Mutating a minibinder against an actinomycete I36 family protein

The target was a protein of peptidase inhibitor family I36 from Actinomycetes, possibly a single domain of it.

Target sequence: MATTETGSGPLRTRSAAVALAGLAVAAGLTATTAGAAQASDSEEHCVLDVSSREYTCHGTPADARQRGQRIADTTGEVIGATVFEDVDYGGSSLTITVPEPCPKNDNVDFWLDLDDHWQNRISSVQTWSTCWVWLYPDSGDRAGPYKENHPDVGDHINDRTVTVGLS

The starting design was a 72-residue minibinder: QPPRINSARRTGEQDRALARLARELGVEFRRAAEAGGSWREPWKHVDRLREEYGMDEDIQNELQEMIFEAMQ

Predicted starting complex, target first:
Amino acid sequence: MATTETGSGPLRTRSAAVALAGLAVAAGLTATTAGAAQASDSEEHCVLDVSSREYTCHGTPADARQRGQRIADTTGEVIGATVFEDVDYGGSSLTITVPEPCPKNDNVDFWLDLDDHWQNRISSVQTWSTCWVWLYPDSGDRAGPYKENHPDVGDHINDRTVTVGLS
Amino acid sequence: QPPRINSARRTGEQDRALARLARELGVEFRRAAEAGGSWREPWKHVDRLREEYGMDEDIQNELQEMIFEAMQ
């Protein structure tokens, strides 16, 4: 149950928790507020190494950035994009590494199918390492390329992306 | 209106301006990180500067890397 935790606003898979009874009786009062009421923006800032598929999550964007830098320093990979749950680069984030800076060849060179946590949550994106970002919904037309940072990906794709492409 | 910074017409003065922006922004990012906070506001500031200086995508890429180099 390492879970899974939840970002600001939208749902996240896996909170996790385990949490069984045993709980303190006296605290019962607050337990009844469990619902989604306090999905508290416990933002997760995660880093995915596309090559190894290793995935780590951190409580602050600075820690996630340092993880991405360590991956780059030890493997030669680079950050290709960061995607965000909220507009204006807010909420939880997912930093995606790629094996090399994106070639400028109009091909989508790197692909990431998002897990349940990240599907249908992306609202803003940042480009890194010469990569352009493409956002693919489950059905319908893709959006992009986003060639620079976009604080709002647009109503037609907001919260509908299931796959990210980098070119 | 500040002079534009784009990859096609860089001068030494524009290089120095970019480096100064990166250092100042790096301070903003570091301060937010030290407070355990979001980088939303610093990123919005980067967007405003990109627009103000007419930065193309290559300059944006370079600025972002320089900001984080300045933070370290």
């Amino acid at each position: 149950m390492a879970t899974t935790e939840t970002g600001s606003g939208p749902l996240r898979t896996r909170s996790a928790a385990v949490a069984l009874a045993g709980l303190a009786v006296a605290a019962g009062l607050t337990a009844t507020t469990a619902g989604a009421a306090q999905a508290s923006d416990s933002e997760e800032h995660c880093v995915l190494d596309v090559s190894s598929r290793e995935y780590t999550c951190h409580g602050t964007p600075a820690d996630a950035r340092q993880r991405g830098q360590r991956i780059a320093d030890t493997t030669g990979e680079v950050i290709g994009a960061t995607v965000f749950e909220d507009v204006d680069y807010g909420g939880s984030s997912l930093t995606i590494t790629v094996p090399e800076p994106c070639p400028k060849n109009d091909n989508v060179d790197f692909w990431l199918d998002l897990d349940d946590h990240w599907q249908n949550r992306i609202s803003s994106v940042q480009t890194w390492s010469t990569c352009w970002v493409w956002l693919y919904p489950d059905s319908g037309d893709r959006a992009g390329p986003y060639k620079e940072n976009h604080p709002d990906v647009g109503d037609h794709i907001n919260d509908r992306t299931v796959t990210v492409g980098l070119s | 209106q500040p002079p534009r910074i784009n990859s096609a017409r860089r001068t030494g003065e524009q290089d120095r301006a970019l480096a100064r922006l990166a250092r100042e922004l790096g301070v903003e990012f570091r301060r937010a990180a030290e407070a355990g906070g979001s980088w939303r506001e610093p990123w919005k500031h980067v967007d405003r500067l990109r627009e103000e200086y007419g930065m193309d995508e290559d300059i944006q890429n370079e600025l972002q890397e320089m900001i984080f180099e300045a933070m370290q």

The site centred on a target strand bearing Thr127 and Trp128. Around it lay a helix carrying Arg65, an acidic loop from Asp86 to Tyr89, and another loop holding Glu148 and Asn149. The binder faced it mainly with its second and third helices. All structures here were modeled, and every effect on binding is a prediction drawn from them. Each trial mutated the working design, the best so far, and was compared with it.

In trial 1, due to R40L and E57Q, the predicted interaction was severely undermined. The binder's Arg40 had formed a salt bridge with the target's Asp86, and its Glu57 a hydrogen bond with Trp132. Both charges were removed, but the variant had no reliable placement to show which mattered.

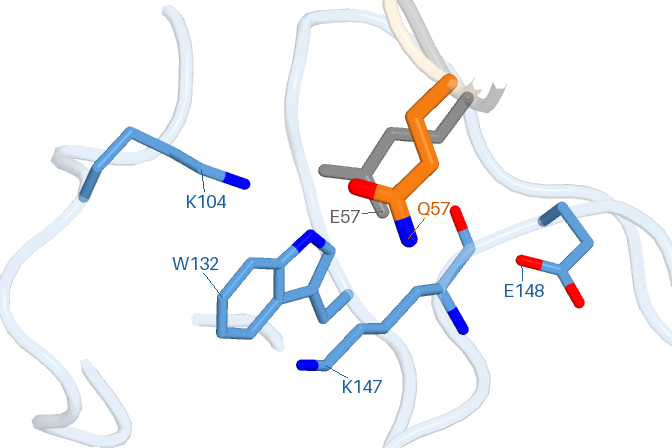
E57Q laid onto the earlier pose near target Trp132, Lys147 and Glu148, with the old side chain gray, the new one orange and target residues blue. Throughout, dashed lines are the polar contacts of just the one model drawn; some don't hold up in repeat predictions, and the text doesn't count them.

Trial 2 brought R40E, D47W and Q60R: a far worse predicted binder. Glu40 put an acid where the binder had faced the target's acidic loop. Larger side chains also replaced Asp47, hydrogen-bonded to target Tyr89, and Gln60, bonded to Thr127 and Asn149. Repulsion and crowding were both plausible, though no dependable complex emerged.

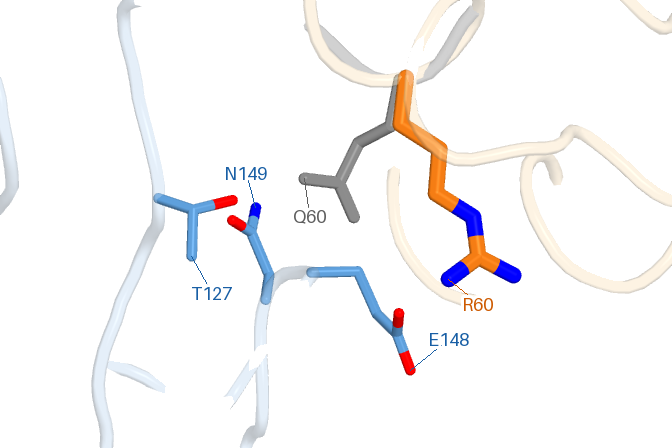
Q60R overlaid on the earlier pose beside target Thr127, Glu148 and Asn149.

In trial 3, W39V, R40H and F68W left the design a much weaker binder in the prediction, with an uncertain pose. The binder's Trp39 had rested against target Pro61, Ala62 and Arg65, and its Phe68 against Arg65 and Trp128. Shrinking one, enlarging the other and replacing Arg40 could each have contributed.

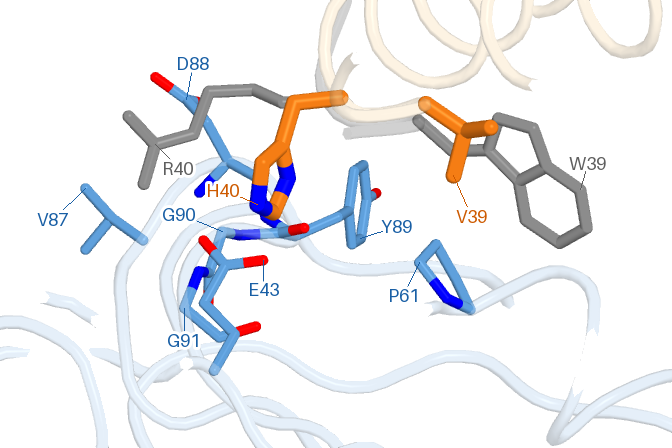
R40H and W39V overlaid on the earlier pose, with target Pro61, Asp88 and Tyr89.

In trial 4, due to R40S, the modeled interaction was reinforced. The salt bridge to target Asp86 disappeared, but the short serine hydrogen-bonded to the backbone of Asp88, and the binder's Lys44 gained a salt bridge with that aspartate. These gains apparently outweighed the losses, which included a bond from binder Gln60 to Asn149. The variant became the working design.

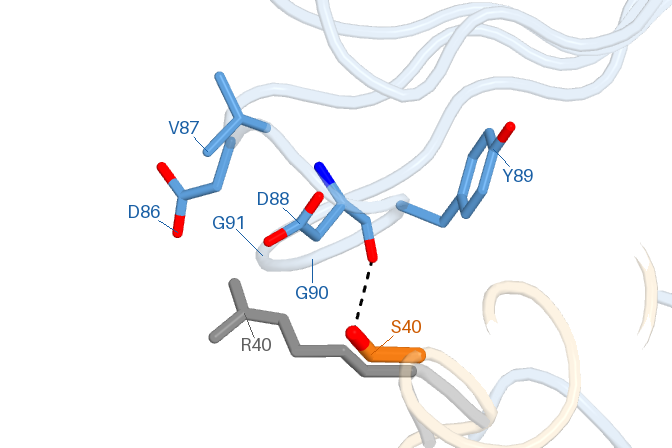
R40S beside the target loop from Asp86 to Gly91.

Trial 5 combined W39N, R50K and N61S: much poorer predicted binding. The binder gave up its large ring against the target helix, the arginine lying against Glu148, and the asparagine bonded to the backbone of Ser129. Without a credible pose, the damage could not be apportioned.

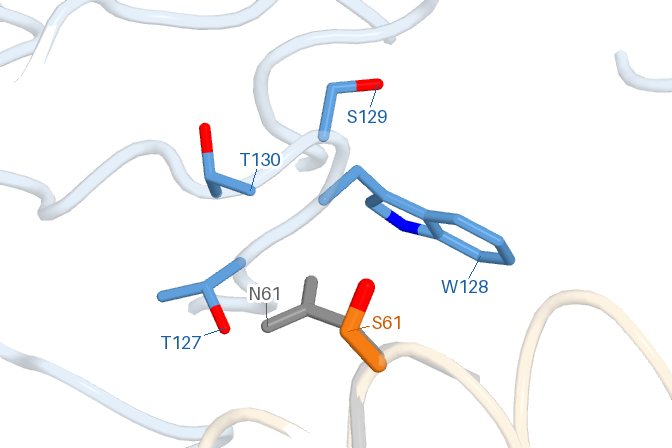
N61S overlaid on the earlier pose near target residues Thr127 to Thr130.

In trial 6, Q14A and N61H made the design a stronger predicted binder. Position 14, in the binder's first helix, had no lasting target contact before or after. His61 exchanged the bond to target Ser129 for hydrogen bonds to the backbone of Thr127, Trp128 and Thr130 and the side chain of Thr127, while lying against those residues. Binder Gln60 also regained its bond to Asn149. A ring that both hydrogen-bonds and covers surface seemed well suited to this exposed backbone, although histidine was not tested alone. Both mutations were carried forward.

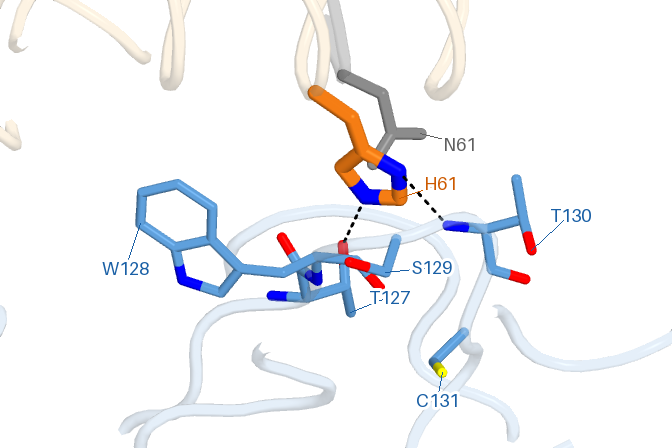
N61H beside target residues Thr127 to Cys131.

In trial 7, with E57M and Q60N, the computed interaction was essentially undisturbed. Met57 lost the bond to target Trp132 and settled against Thr130, while the shorter Asn60 made no consistent contact. Removing the like charge near Glu148, and a new bond from binder His61 to the Ser129 backbone, may have compensated. The working design stayed as it was.

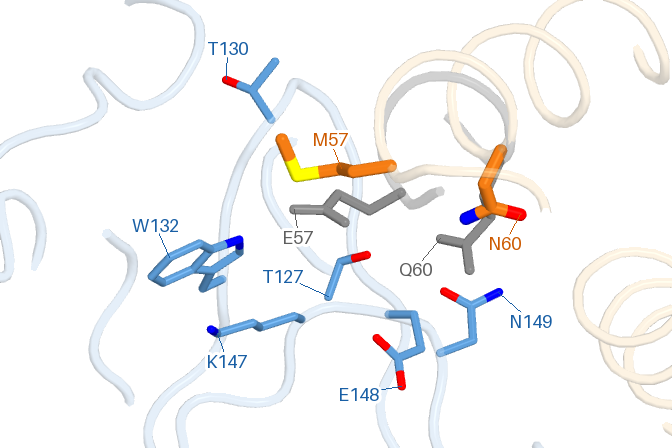
E57M and Q60N near target Thr127, Thr130, Trp132 and Asn149.

Trial 8 tested E65R: little change in predicted binding. The binder's Glu65 had formed a salt bridge with the target's Arg65 and leaned on Trp128, whereas the new arginine only grazed Trp128. That even a charge reversal was tolerated suggested the bridge contributed little. The mutation was not kept.

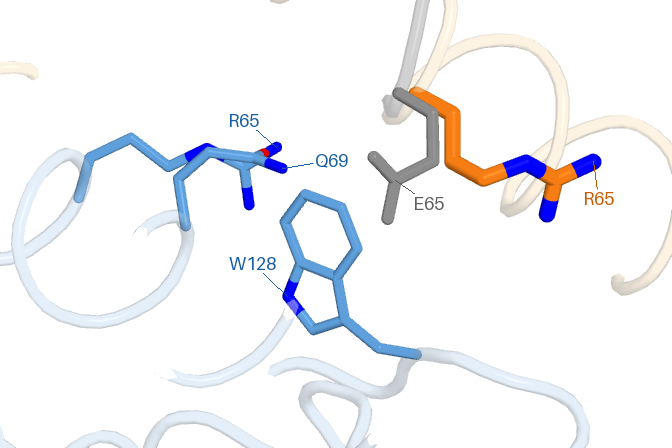
The binder's E65R near target Arg65, Gln69 and Trp128.

In trial 9, D47K and F68V left the design a far weaker predicted binder that could not be placed reliably. Lysine reversed the charge facing target Tyr89, and valine removed the ring lying against Arg65 and Trp128. Either could have been responsible.

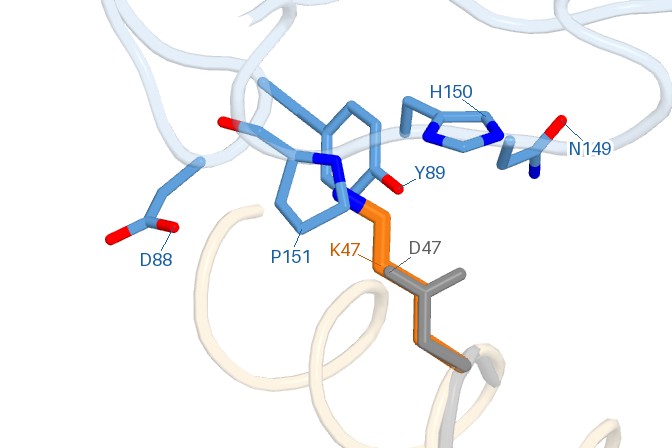
D47K overlaid on the earlier pose near target Asp88, Tyr89 and Asn149.

In trial 10, due to F68E alone, the modeled interaction was badly undermined, and the pose became uncertain. Glutamate could in principle pair with the target's Arg65, but it lacks a flat, nonpolar face. Phenylalanine's cover over that arginine and Trp128 was probably worth more than a complementary charge.

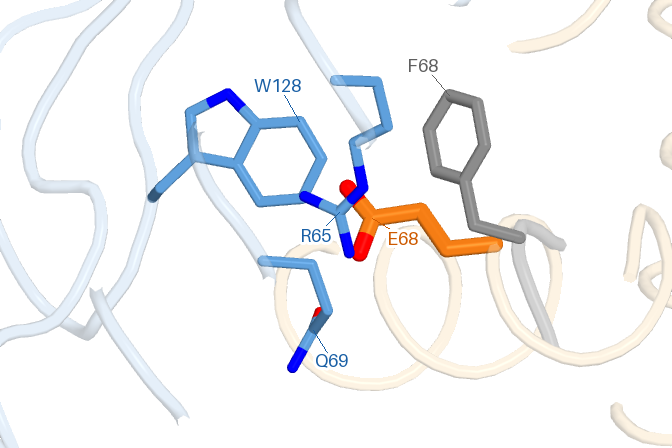
F68E overlaid on the earlier pose near target Arg65, Gln69 and Trp128.

Trial 11 introduced W43Q: a much worse predicted binder, with no convincing complex. The binder's Trp43, in its second helix, had touched target Tyr89, Gln126 and Trp128, linking the acidic loop to the central strand. A smaller, polar glutamine presumably could not fill that space between aromatic rings.

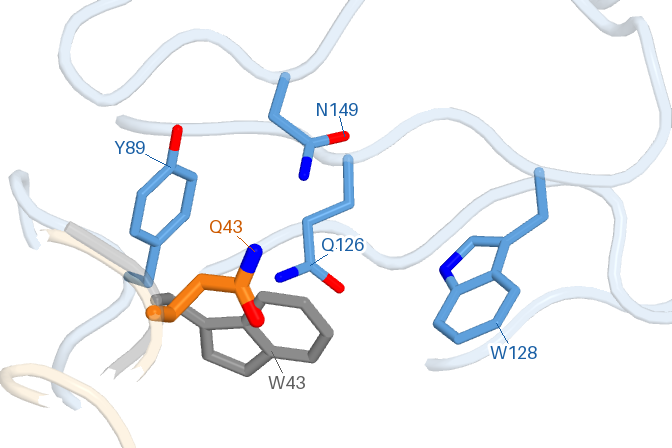
W43Q overlaid on the earlier pose among target Tyr89, Gln126 and Trp128.

In trial 12, S40K and Q60W left predicted binding far weaker. Lysine replaced the serine bonded to the backbone of target Asp88, and tryptophan replaced the glutamine bonded to Thr127 and Asn149. The bulky ring may have crowded that polar spot, but the model was too uncertain to say.

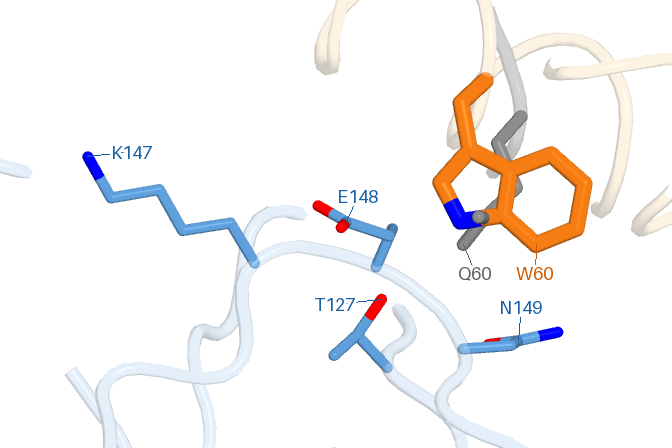
Q60W beside target Thr127, Glu148 and Asn149.

In trial 13, due to E57R and F68E, the computed interaction was greatly undermined. Arg57 lost the hydrogen bond to target Trp132 and gained one to the Thr130 backbone, but brought its positive charge close to Lys104. Glu68 did form a salt bridge with target Arg65, while the binder's Glu65 lost its own. As in trial 10, charge appeared a poor substitute for the ring, and repulsion from Lys104 may have added to the cost.

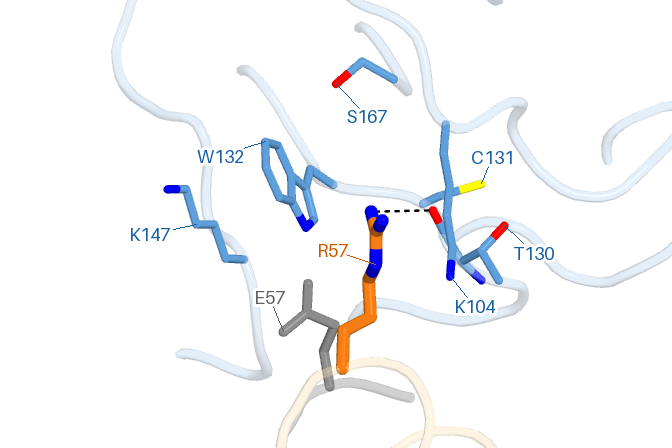
E57R near target Lys104, Thr130 and Trp132.

Trial 14 made the single mutation Q64Y: far worse predicted binding and no trustworthy pose. Gln64, in the binder's third helix, had hydrogen-bonded to target Asn149 and the Thr127 backbone while lying against Trp128. Its slim amide can both donate and accept hydrogen bonds, an arrangement that a rigid tyrosine ring probably could not reproduce there.

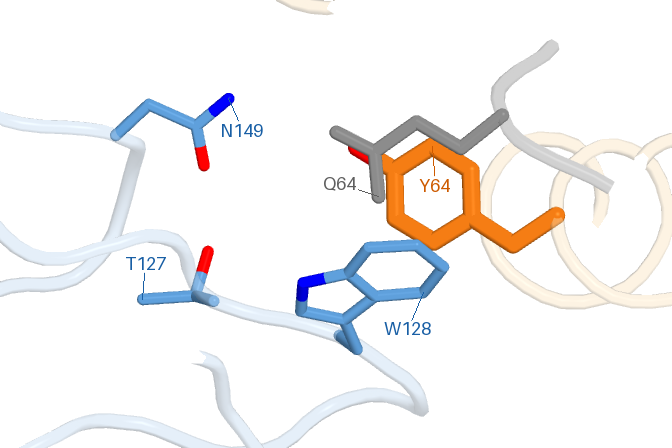
Q64Y beside target Thr127, Trp128 and Asn149.

In trial 15, S40R, K44R and E65Y made the design a stronger binder in the prediction. The restored Arg40 recovered its salt bridge to target Asp86, bonded to the Val87 backbone and lay along Asp88 and Gly90. Arg44 still touched Asp88 and Tyr89 but lacked lysine's salt bridge. Tyr65 gave up the bridge to target Arg65, instead resting against Ile79 and Trp128 and hydrogen-bonding to Ser129 and the Ile79 backbone. Binder Phe68 also gained a backbone hydrogen bond to target Arg65.

Tyrosine's nonpolar ring and polar tip plausibly suited this mixed surface, but no mutation could be credited alone. Since serine had outperformed arginine in trial 4, the preference at position 40 may have depended on its neighbors. This variant became the working design.

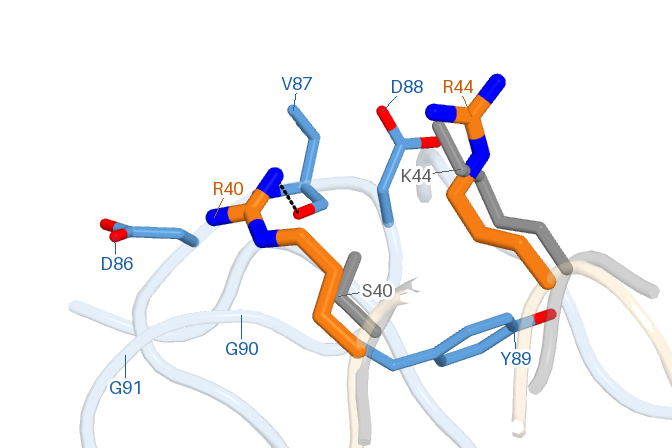
S40R and K44R along the target loop from Asp86 to Gly91.

In trial 16, due to D47S, E57Q and F68K, the predicted interaction was heavily undermined, leaving the placement unresolved. The binder lost the acids bonded to target Tyr89 and Trp132, along with its ring at position 68. Lysine there might also have been repelled by the target's Arg65.

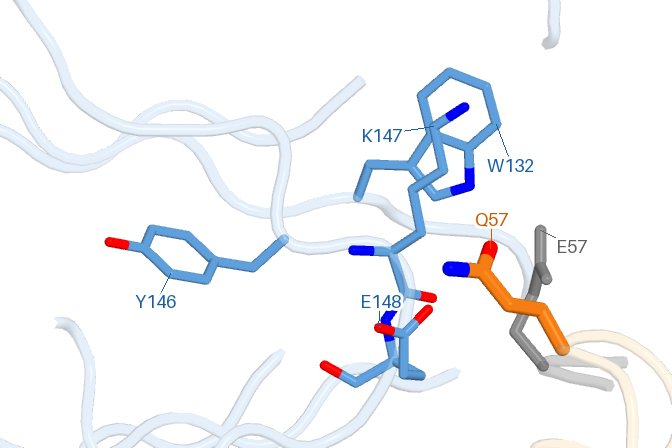
E57Q overlaid on the earlier pose near target Trp132, Lys147 and Glu148.

Trial 17 tested D47N: a far worse predicted binder, without a dependable pose. Asparagine is nearly the size of aspartate but is neutral and a weaker hydrogen-bond acceptor. The binder therefore seemed to need the carboxylate itself opposite target Tyr89.

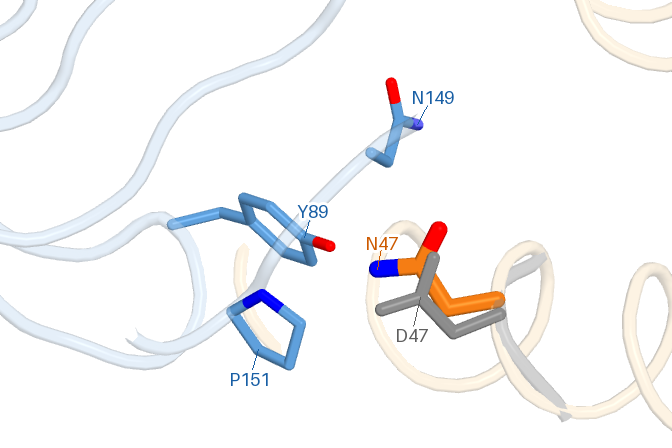
D47N overlaid on the earlier pose near target Tyr89, Asn149 and Pro151.

In trial 18, R44L, Q60S and F68V left the design a much weaker predicted binder, its position on the target in doubt. Leucine removed a positive charge beside target Asp88, serine shortened the reach toward Thr127 and Asn149, and valine offered less cover for Arg65 and Trp128. The effects could not be separated, though every variant lacking Phe68 had fared badly.

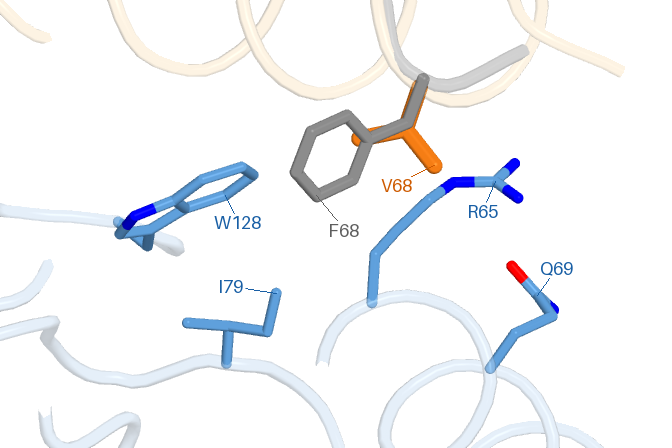
F68V overlaid on the earlier pose near target Arg65, Ile79 and Trp128.

In trial 19, due to D47F, the modeled interaction was sharply undermined. The binder adopted a different pose, with Phe47 against target Pro103, Asp109 and Phe110 instead of Tyr89. Phenylalanine cannot supply aspartate's hydrogen bond, and its new nonpolar contacts evidently did not make up for the original arrangement.

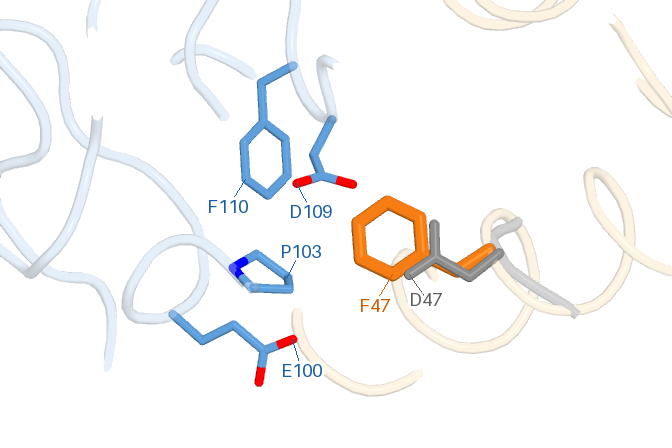
D47F near target Pro103, Asp109 and Phe110, with the old binder laid onto the new pose.

The best design overall came from trial 15. It carried Q14A, K44R, N61H and E65Y, with position 40 back at arginine. It was predicted to bind far better than the starting design, and its interface was modeled with confidence.

Final sequence: QPPRINSARRTGEADRALARLARELGVEFRRAAEAGGSWREPWRHVDRLREEYGMDEDIQHELQYMIFEAMQ

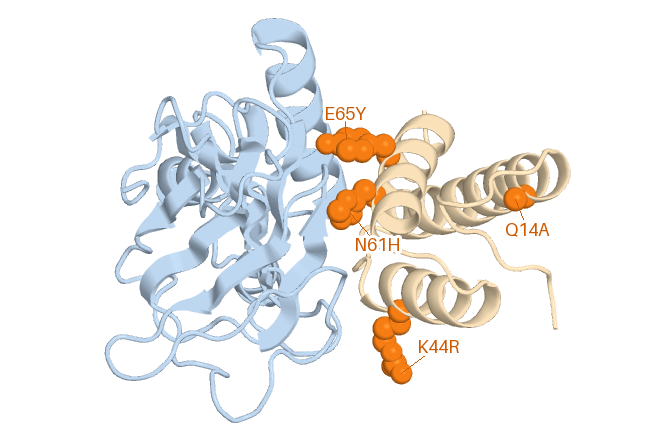
The final complex, with the target pale blue, the binder pale orange and side chains that differ from the start shown as orange spheres.

For this target, the predictions favored aromatic cover around Trp128 combined with well-fitted hydrogen bonds. Single mutations pointed most clearly to the binder's Trp43 and Phe68 as rings against that tryptophan, Asp47 as a carboxylate facing Tyr89, and Gln64 as a slim amide between Thr127 and Asn149. Binder His61 and Tyr65, rings that also hydrogen-bond, were favored along the central strand and neighboring loop, though each arrived with other mutations. Trp39 covered the target helix and was replaced only in unsuccessful combinations.

There was more freedom elsewhere. The target's acidic loop accepted serine or arginine at binder position 40 and lysine or arginine at 44, and Glu57 and Gln60 could give way together to methionine and asparagine. The predictions argued against trading the rings at 43 or 68 for polar or charged side chains, removing the charge at 47, or adding bulk at 64 and possibly 60. They also warned against valuing a salt bridge for its own sake, since pairing with the target's Arg65 was dispensable at binder position 65 and did not rescue the variant that gained it at 68.